The target is deoxycytidylate deaminase from Microsporidia, an enzyme that converts dCMP to dUMP. Its site is a largely hydrophobic surface of helices and loops, with charged residues at the rim.

Target sequence: MHNFFLNQAYLQAVLAYENHEVPVGCVIVKNGIIISKSHNLTNKLHTPLAHAELNALSKVNNLYSNLIFYITCEPCVMCLGILERINCTVYYGCKNSIFGGTSVIKNNKDFLHNLNDAKCYQILQKFYKRENFNLPEEIRKKKYS

The starting design is a helical minibinder of 63 residues: QKTLKEIMFDFAKEYAPKLPNKGPKELEEMEEALKSGDDKAFDKAFSKVLFNNLFELKEVMKQ

In silico complex, binder last:
């Protein structure tokens, strides 16, 4: 079950990759049904807040109750701080060693689960390799800007 | 239920005062943007105080 939903999130990450966005995808599940899908849109929407999980959550019309997030990459501290305030569980595909938020969430056993899926990590590696070879040194997309 | 922007504002209210260089002005801008429905203004103020300070945010959330 988790593998199916994480794979649906991965397909969203592929869409982001193909559209020159950081390849992070998210699906939100309630009662065994996918109720939202999205991916990173920070370039297209010109905002650093357009992360996959926030984009997906912004489209949910249901009560924020018993939501299950499948995200291809560990959410950053900002996104986890927001998600901690709603009734949800998060499954993610790979760690985010720089800005991942799982190290600061006090009760992460019930909230956060690492599925350790190699495809989720590999598509990020592929993206950053492409960025290095395709961009002048001054252009590299900065997380901070 | 609270909207996503209202939840984001609650998060910002908890942590922005603990961060260097950003605080009450950006929180006021967020609150005004919530009342007017100006999502762009909200996102700009939120980013200035939280996203632009993710390392510092991570440190204060460890407490």
């Amino acid at each position: 079950m988790h593998n199916f939903f994480l794979n649906q999130a991965y397909l969203q990450a592929v869409l982001a990759y193909e559209n020159h966005e950081v390849p992070v995808g998210c699906v939100i599940v309630k009662n065994g049904i996918i109720i939202s899908k999205s991916h990173n849109l920070t370039n297209k929407l010109h905002t650093p807040l357009a992360h996959a999980e926030l984009n997906a959550l912004s489209k949910v019309n249901n009560l924020y109750s018993n939501l299950i997030f499948y995200i291809t990459c560990e959410p950053c501290v900002m996104c986890l701080g927001i998600l901690e305030r709603i009734n949800c569980t998060v499954y993610y595909g790979c760690k985010n060693s720089i800005f991942g938020g799982t190290s600061v969430i006090k009760n992460n056993k019930d909230f956060l689960h690492n599925l350790n899926d190699a495809k989720c990590y590999q598509i990020l590696q592929k993206f950053y390799k492409r960025e290095n070879f395709n961009l002048p040194e001054e252009i590299r997309k900065k997380k901070y800007s | 239920q609270k909207t996503l922007k209202e939840i984001m504002f609650d998060f910002a209210k908890e942590y922005a005062p603990k961060l260097p260089n950003k605080g009450p002005k950006e929180l006021e801008e967020m609150e005004e943007a919530l009342k007017s429905g100006d999502d762009k203004a909200f996102d700009k103020a939120f980013s200035k105080v939280l996203f632009n300070n993710l390392f510092e945010l991570k440190e204060v959330m460890k407490q």

All structures and binding effects described here come from computation, and none has been measured.

In the binder's first helix, L4 rests on target L57 and S58, I7 on Y64 and R85, M8 on I82, and F11 across M78, G81, I82 and R85, while E14 forms a salt bridge with R85. The third helix covers target P48, L49 and M78, and the fourth runs past target V77, F99 and V104. Each candidate is built from and compared with the incumbent, the best design so far.

The first candidate changes L to N at position 4, F to Y at position 11 and L to M at position 57, for a large predicted loss. No reliable bound arrangement emerges. Adding polar groups at two hydrophobic contacts may be costly, but the three effects cannot be separated.

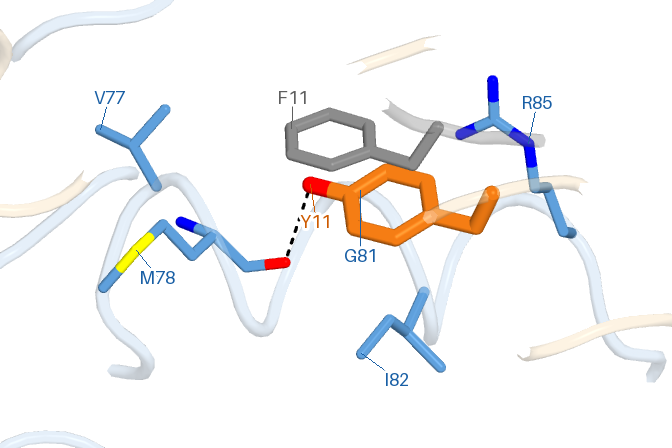
F to Y at position 11, with the old side chain gray, the new one orange, and target V77, M78, G81, I82 and R85 blue. In every panel, a dashed line is a polar contact in that particular model; some don't hold up in repeat predictions, and the text doesn't count them.

E to K at position 28 is predicted to be harmless, though no help. Neither side chain, on the second helix, keeps contact with the target, which probably explains why reversing the charge matters so little. The starting design stays.

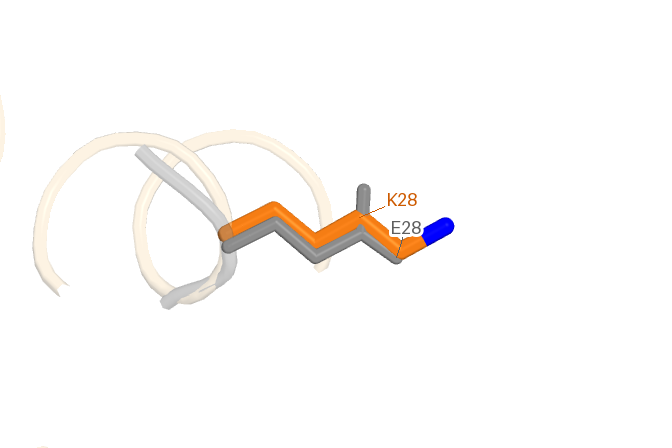
E to K at position 28, with no target residue near enough to draw.

Combining I to M at position 7, F to L at position 46 and F to Y at position 51 is predicted to diminish binding. Binder Y51 gains hydrogen bonds to target H51 and the P48 backbone, M7 trades target R85 for I82 and I86, and L46 keeps the old partners. However, binder K58 loses its hydrogen bond to the target G100 backbone, and binder L4 leaves target L57. The new bonds may not repay these losses.

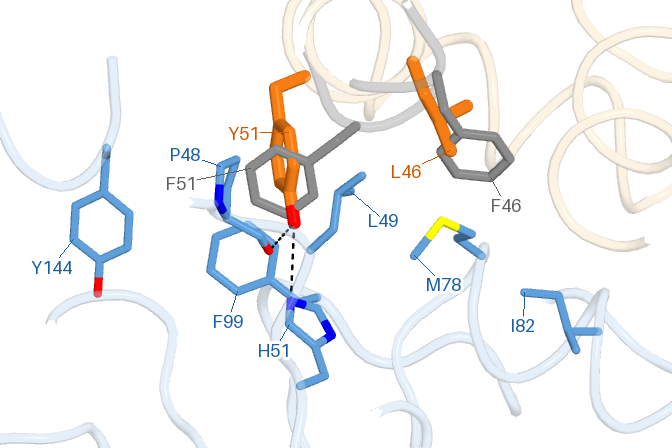
F to Y at position 51 and F to L at position 46, near target P48, L49, H51 and M78.

With D to Y at position 10, D to I at position 43 and K to M at position 58, the candidate is expected to be a much weaker binder. It cannot be placed on the target with confidence. Previously, D10 grazed target R85, D43 met L49, and K58 lay against V77 and V104 while bonding to G100. Methionine's side chain cannot donate such a hydrogen bond, which is one possible cause.

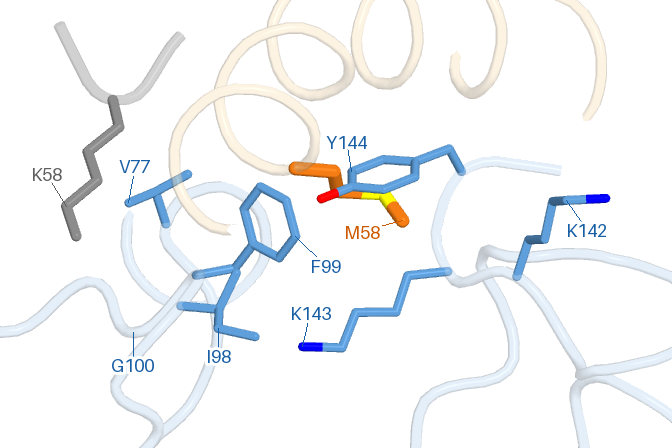
K to M at position 58, overlaid on the earlier pose beside target V77, F99 and G100.

Next come D to N at position 10, F to L at position 46 and F to L at position 55, and the predicted effect is negative. Binder N10 still only skims target R85, and L55 settles against F99. The smaller L46 keeps target L49 but loses M78. Both candidates carrying L46 fall behind, suggesting that the ring is useful, although neither isolates it.

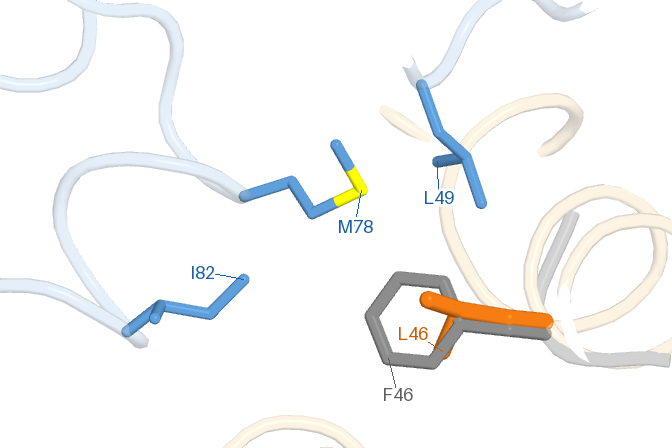
F to L at position 46, with target L49, M78 and I82.

L to M at position 54, alone, brings a predicted gain. In the fourth helix, leucine touched target F99, whereas methionine also reaches C76 and V77. Its longer, flexible side chain plausibly fits this nonpolar patch better, even though binder L57 loses target M78 and binder M61 loses V77. This candidate becomes the incumbent.

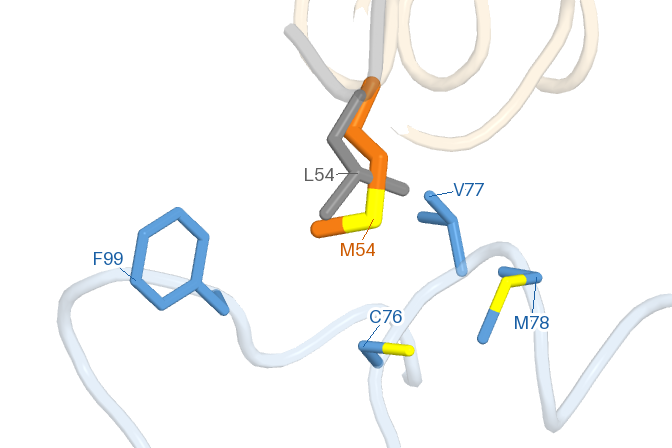
L to M at position 54, with target C76, V77, M78 and F99.

A to R at position 41, L to F at position 50 and F to A at position 51 together leave predicted binding about level. In the third helix, R41 stays off the target, F50 picks up target M78, and A51 gives up M78 while keeping P48. These changes may offset one another, and the candidate is not kept.

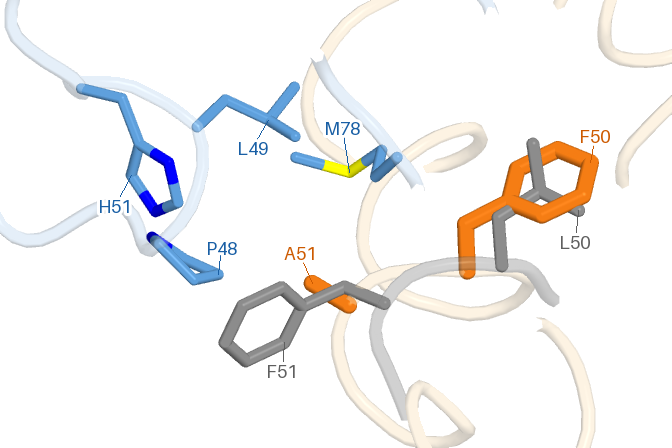
F to A at position 51 and L to F at position 50, near target P48, L49, H51 and M78.

F to A at position 51 returns with K to G at position 22 and F to P at position 55, a set predicted to boost binding. Binder A51 keeps target P48 but not M78, binder S47 now joins it on P48, and M54 lets go of target F99. Positions 22 and 55 have no lasting target contact before or after, so the contacts explain little. Glycine and proline may adjust the backbone, but no single substitution can be credited. All three pass into the new incumbent.

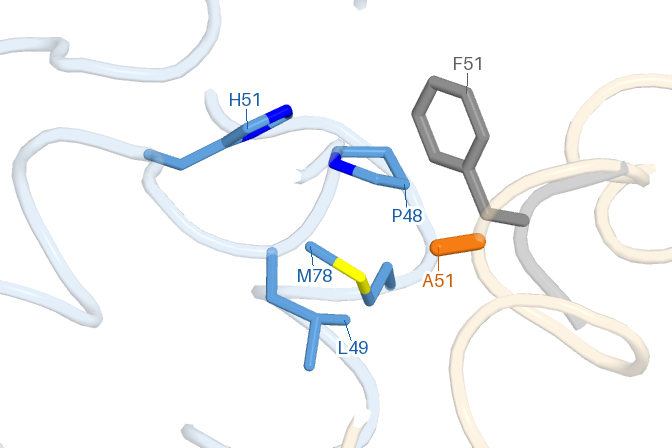
F to A at position 51, with target P48, L49, H51 and M78.

Changing F to S at position 11, M to F at position 61 and K to V at position 62 is predicted to be very harmful. The binder shifts, and positions 61 and 62 both leave target V104, with F61 moving to Y128. Binder S11 forms hydrogen bonds to the target backbone at M78 and I82, but a small hydroxyl probably cannot replace the broad nonpolar face of a ring.

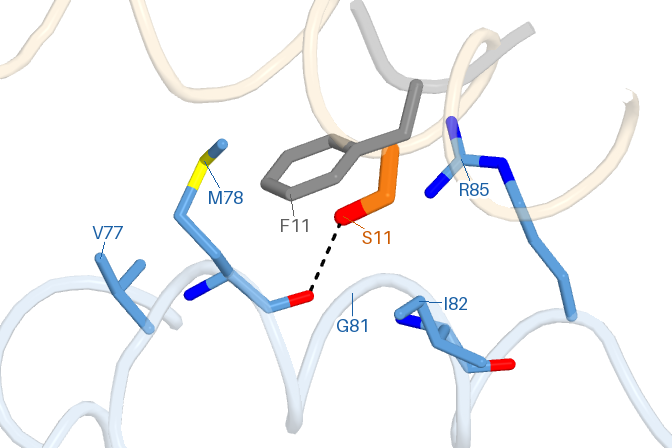
F to S at position 11, facing target M78, G81, I82 and R85.

P to K at position 24, S to A at position 47 and L to F at position 50 give a predicted loss. Position 24 remains off the interface, A47 adds target L49 to P48, and F50 reaches target M78 as binder F11 loses it. The contacts give no clear cause, and they show that added packing need not improve a design.

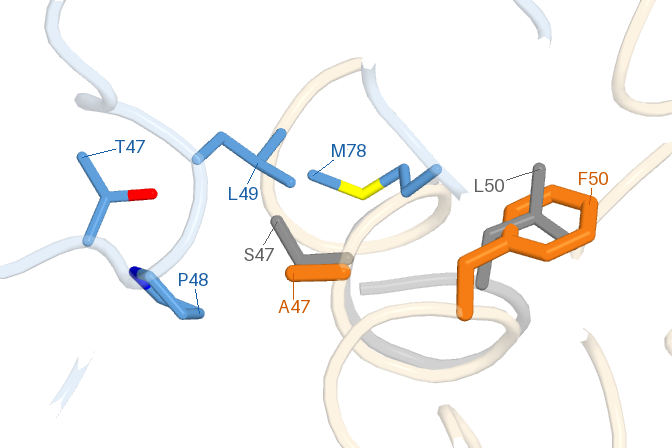
S to A at position 47 and L to F at position 50, near target T47, P48, L49 and M78.

For L to M at position 4, E to D at position 14 and L to F at position 57, the predicted effect is strongly negative. Binder M4 adds target L54 and D14 preserves the salt bridge, but F57 sits on target M78 instead of V77. The binder moves, taking its S47 and A51 off target P48. Extra bulk at position 57 is a plausible cause.

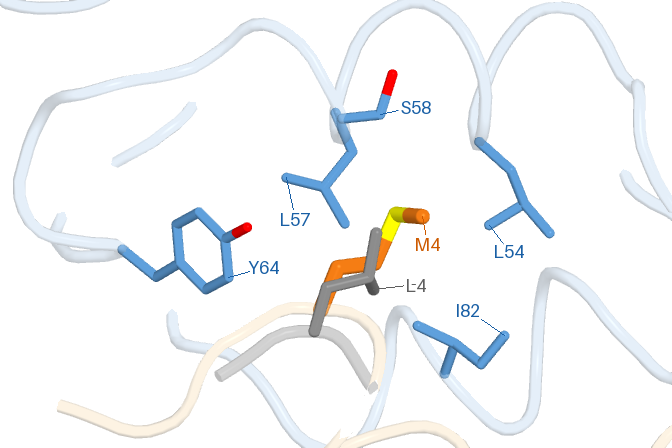
L to M at position 4, beside target L54, L57 and S58.

G to Y at position 23 is predicted to diminish binding. Neither residue holds a target contact, so the interface offers no explanation. This binder loop may need a backbone shape that glycine adopts more easily.

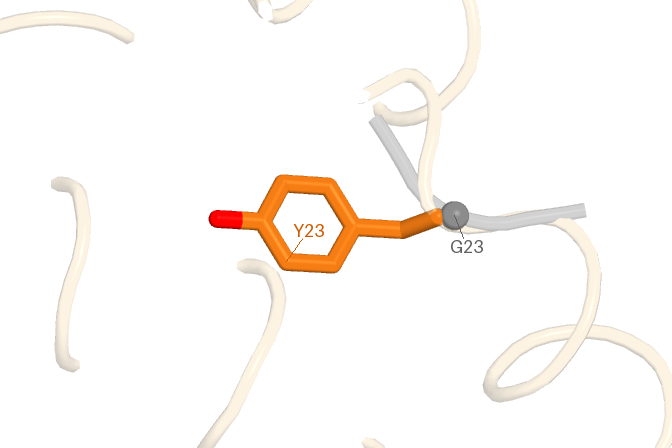
G to Y at position 23, with no target residue in drawing range.

A to Y at position 51 is expected to make a weaker binder. Tyrosine still meets target P48, but binder S47 loses its contact there. In this incumbent, a small residue at 51 may let the third helix sit closer to the target loop.

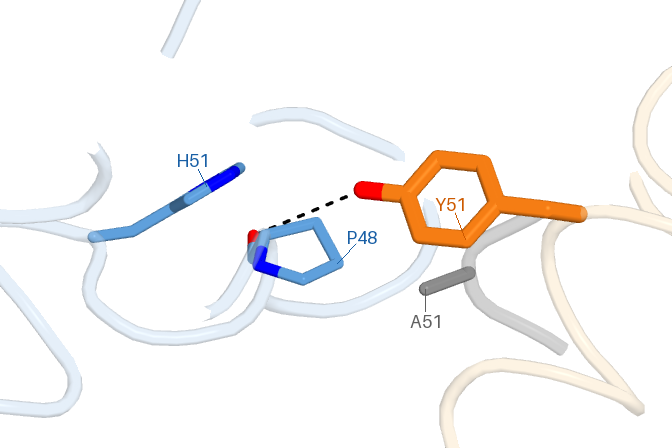
A to Y at position 51 near target P48 and H51, with the old binder overlaid on the new pose.

L to Y at position 4, I to T at position 7 and M to F at position 8 produce a large predicted loss. Binder Y4 retains target L57 and S58, and F8 adds target L54 to I82, but T7 only brushes its neighbours. Binder Q1 loses its hold on target Y64, and binder L57 moves from V77 to M78. Two new rings may crowd the first helix's docking surface.

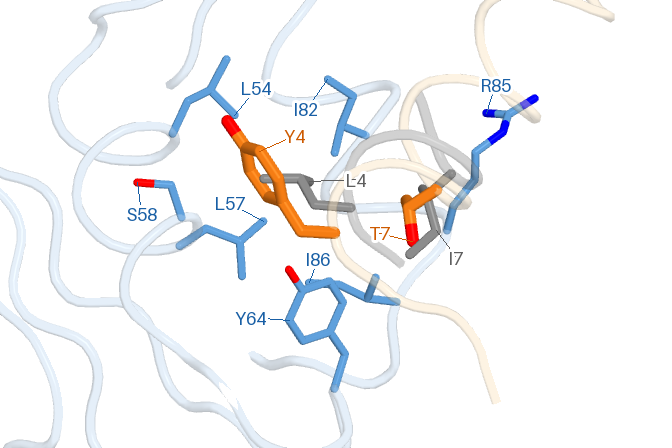
L to Y at position 4 and I to T at position 7, near target L57, S58, Y64 and R85.

The reversal, M to L at position 54, has an essentially neutral predicted effect. Both side chains now contact target C76, V77 and M78. Methionine's earlier advantage therefore seems to depend on the surrounding design, with reaching this patch mattering more than which of the two does it. The incumbent keeps M54.

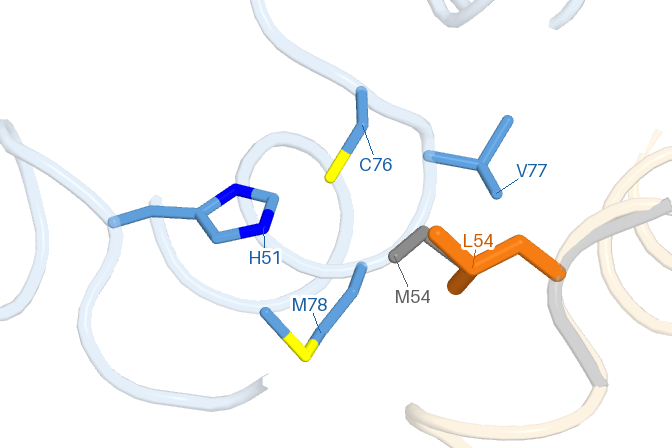
M to L at position 54, with target H51, C76, V77 and M78.

M to L at position 8, M to V at position 54 and K to L at position 62 are predicted to diminish binding sharply. In a shifted pose, L8 adds target L49, V54 has no stable contact, and L62 leaves V104 for glancing contacts with V22 and P136. Binder L57 and K58 also lose target V77, and the bond to G100 disappears. Valine may be too short for the patch that methionine and leucine both reach.

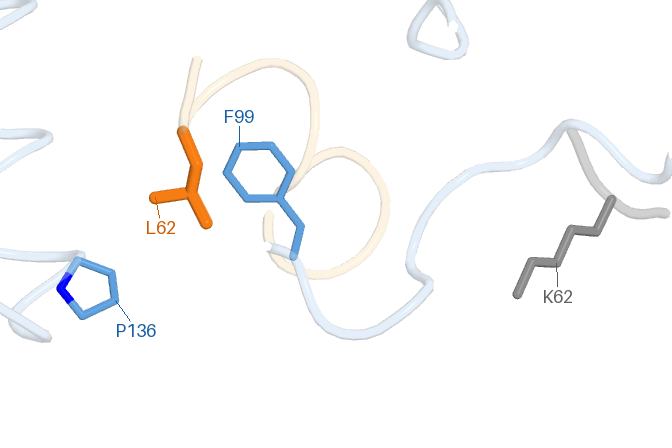
K to L at position 62 near target F99 and P136, with the old binder overlaid on the new pose.

K to L at position 2 is predicted to be harmless but brings no gain. Either side chain merely grazes target Y64, so leucine probably has little surface to bury. It is not carried forward.

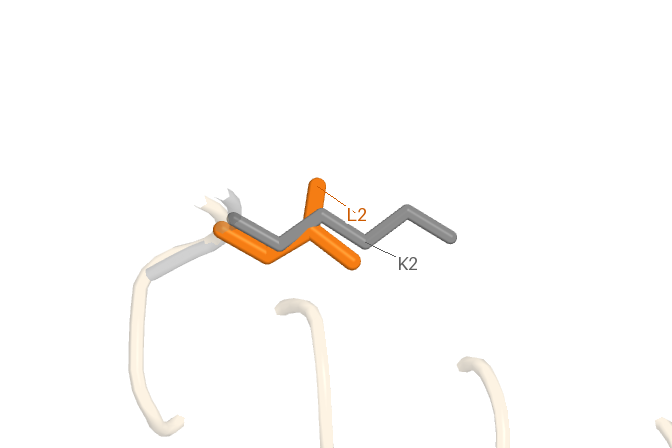
K to L at position 2, with no target residue close enough to show.

L to W at position 57 causes a large predicted loss. The side chain leaves target V77 for P48, L49 and M78, and the binder repositions. Its S47 and A51 lose target P48, and M54 loses C76. This echoes the candidate carrying F57 and suggests that a large ring here displaces its neighbours.

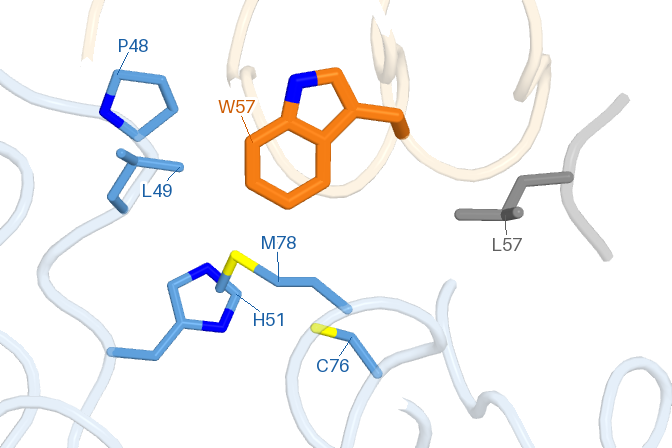
L to W at position 57 near target P48, L49, C76 and M78, with the old binder overlaid on the new pose.

I to T at position 7 leaves predicted binding about the same. Threonine keeps target R85 but loses Y64, suggesting that this contact is dispensable and that T7 alone does not account for the earlier loss alongside Y4 and F8. The incumbent stands.

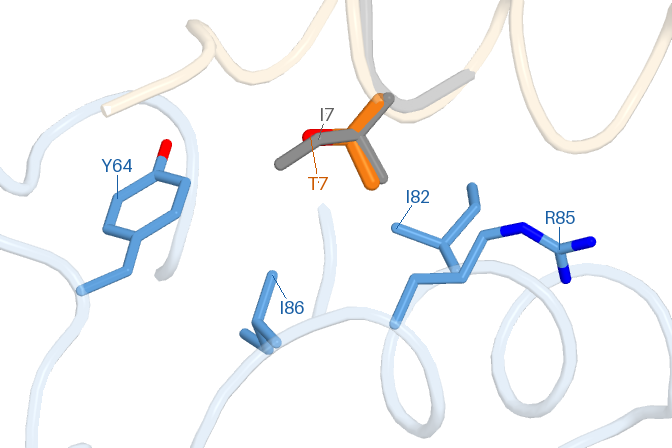
I to T at position 7, with target Y64, I82, R85 and I86.

The best design overall carries K to G at position 22, F to A at position 51, L to M at position 54 and F to P at position 55. It is expected to be a much stronger binder than the start, and its interface is modelled with confidence.

Final sequence: QKTLKEIMFDFAKEYAPKLPNGGPKELEEMEEALKSGDDKAFDKAFSKVLANNMPELKEVMKQ

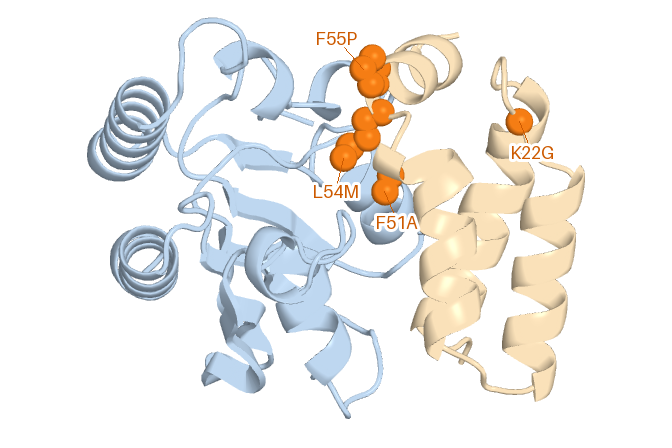
The final complex, with the target pale blue, the binder pale orange and the side chains that differ from the start as orange spheres.

The predictions favor a binder that covers the target's hydrophobic surface with side chains of the appropriate size. The clearest evidence is for methionine or leucine at binder position 54, reaching target C76, V77 and M78; leucine rather than a large ring at 57, against V77; and alanine rather than tyrosine at 51, sharing P48 with binder S47.

They also favor keeping binder L4 and M8 aliphatic, F11 and F46 as nonpolar rings on target M78, K58 bonded to the target G100 backbone, and M61 and K62 against target V104, although these positions change only in combinations. Binder E14 supplies an acidic partner for target R85. Away from the interface, G23 is worth keeping, as are G22 and P55, which arrive together with A51, while positions 2, 7 and 28 tolerate the single substitutions tried. The changes to avoid are bulk that moves the binder off its existing contacts, and short or polar replacements for its central hydrophobic residues, even when the model shows new hydrogen bonds.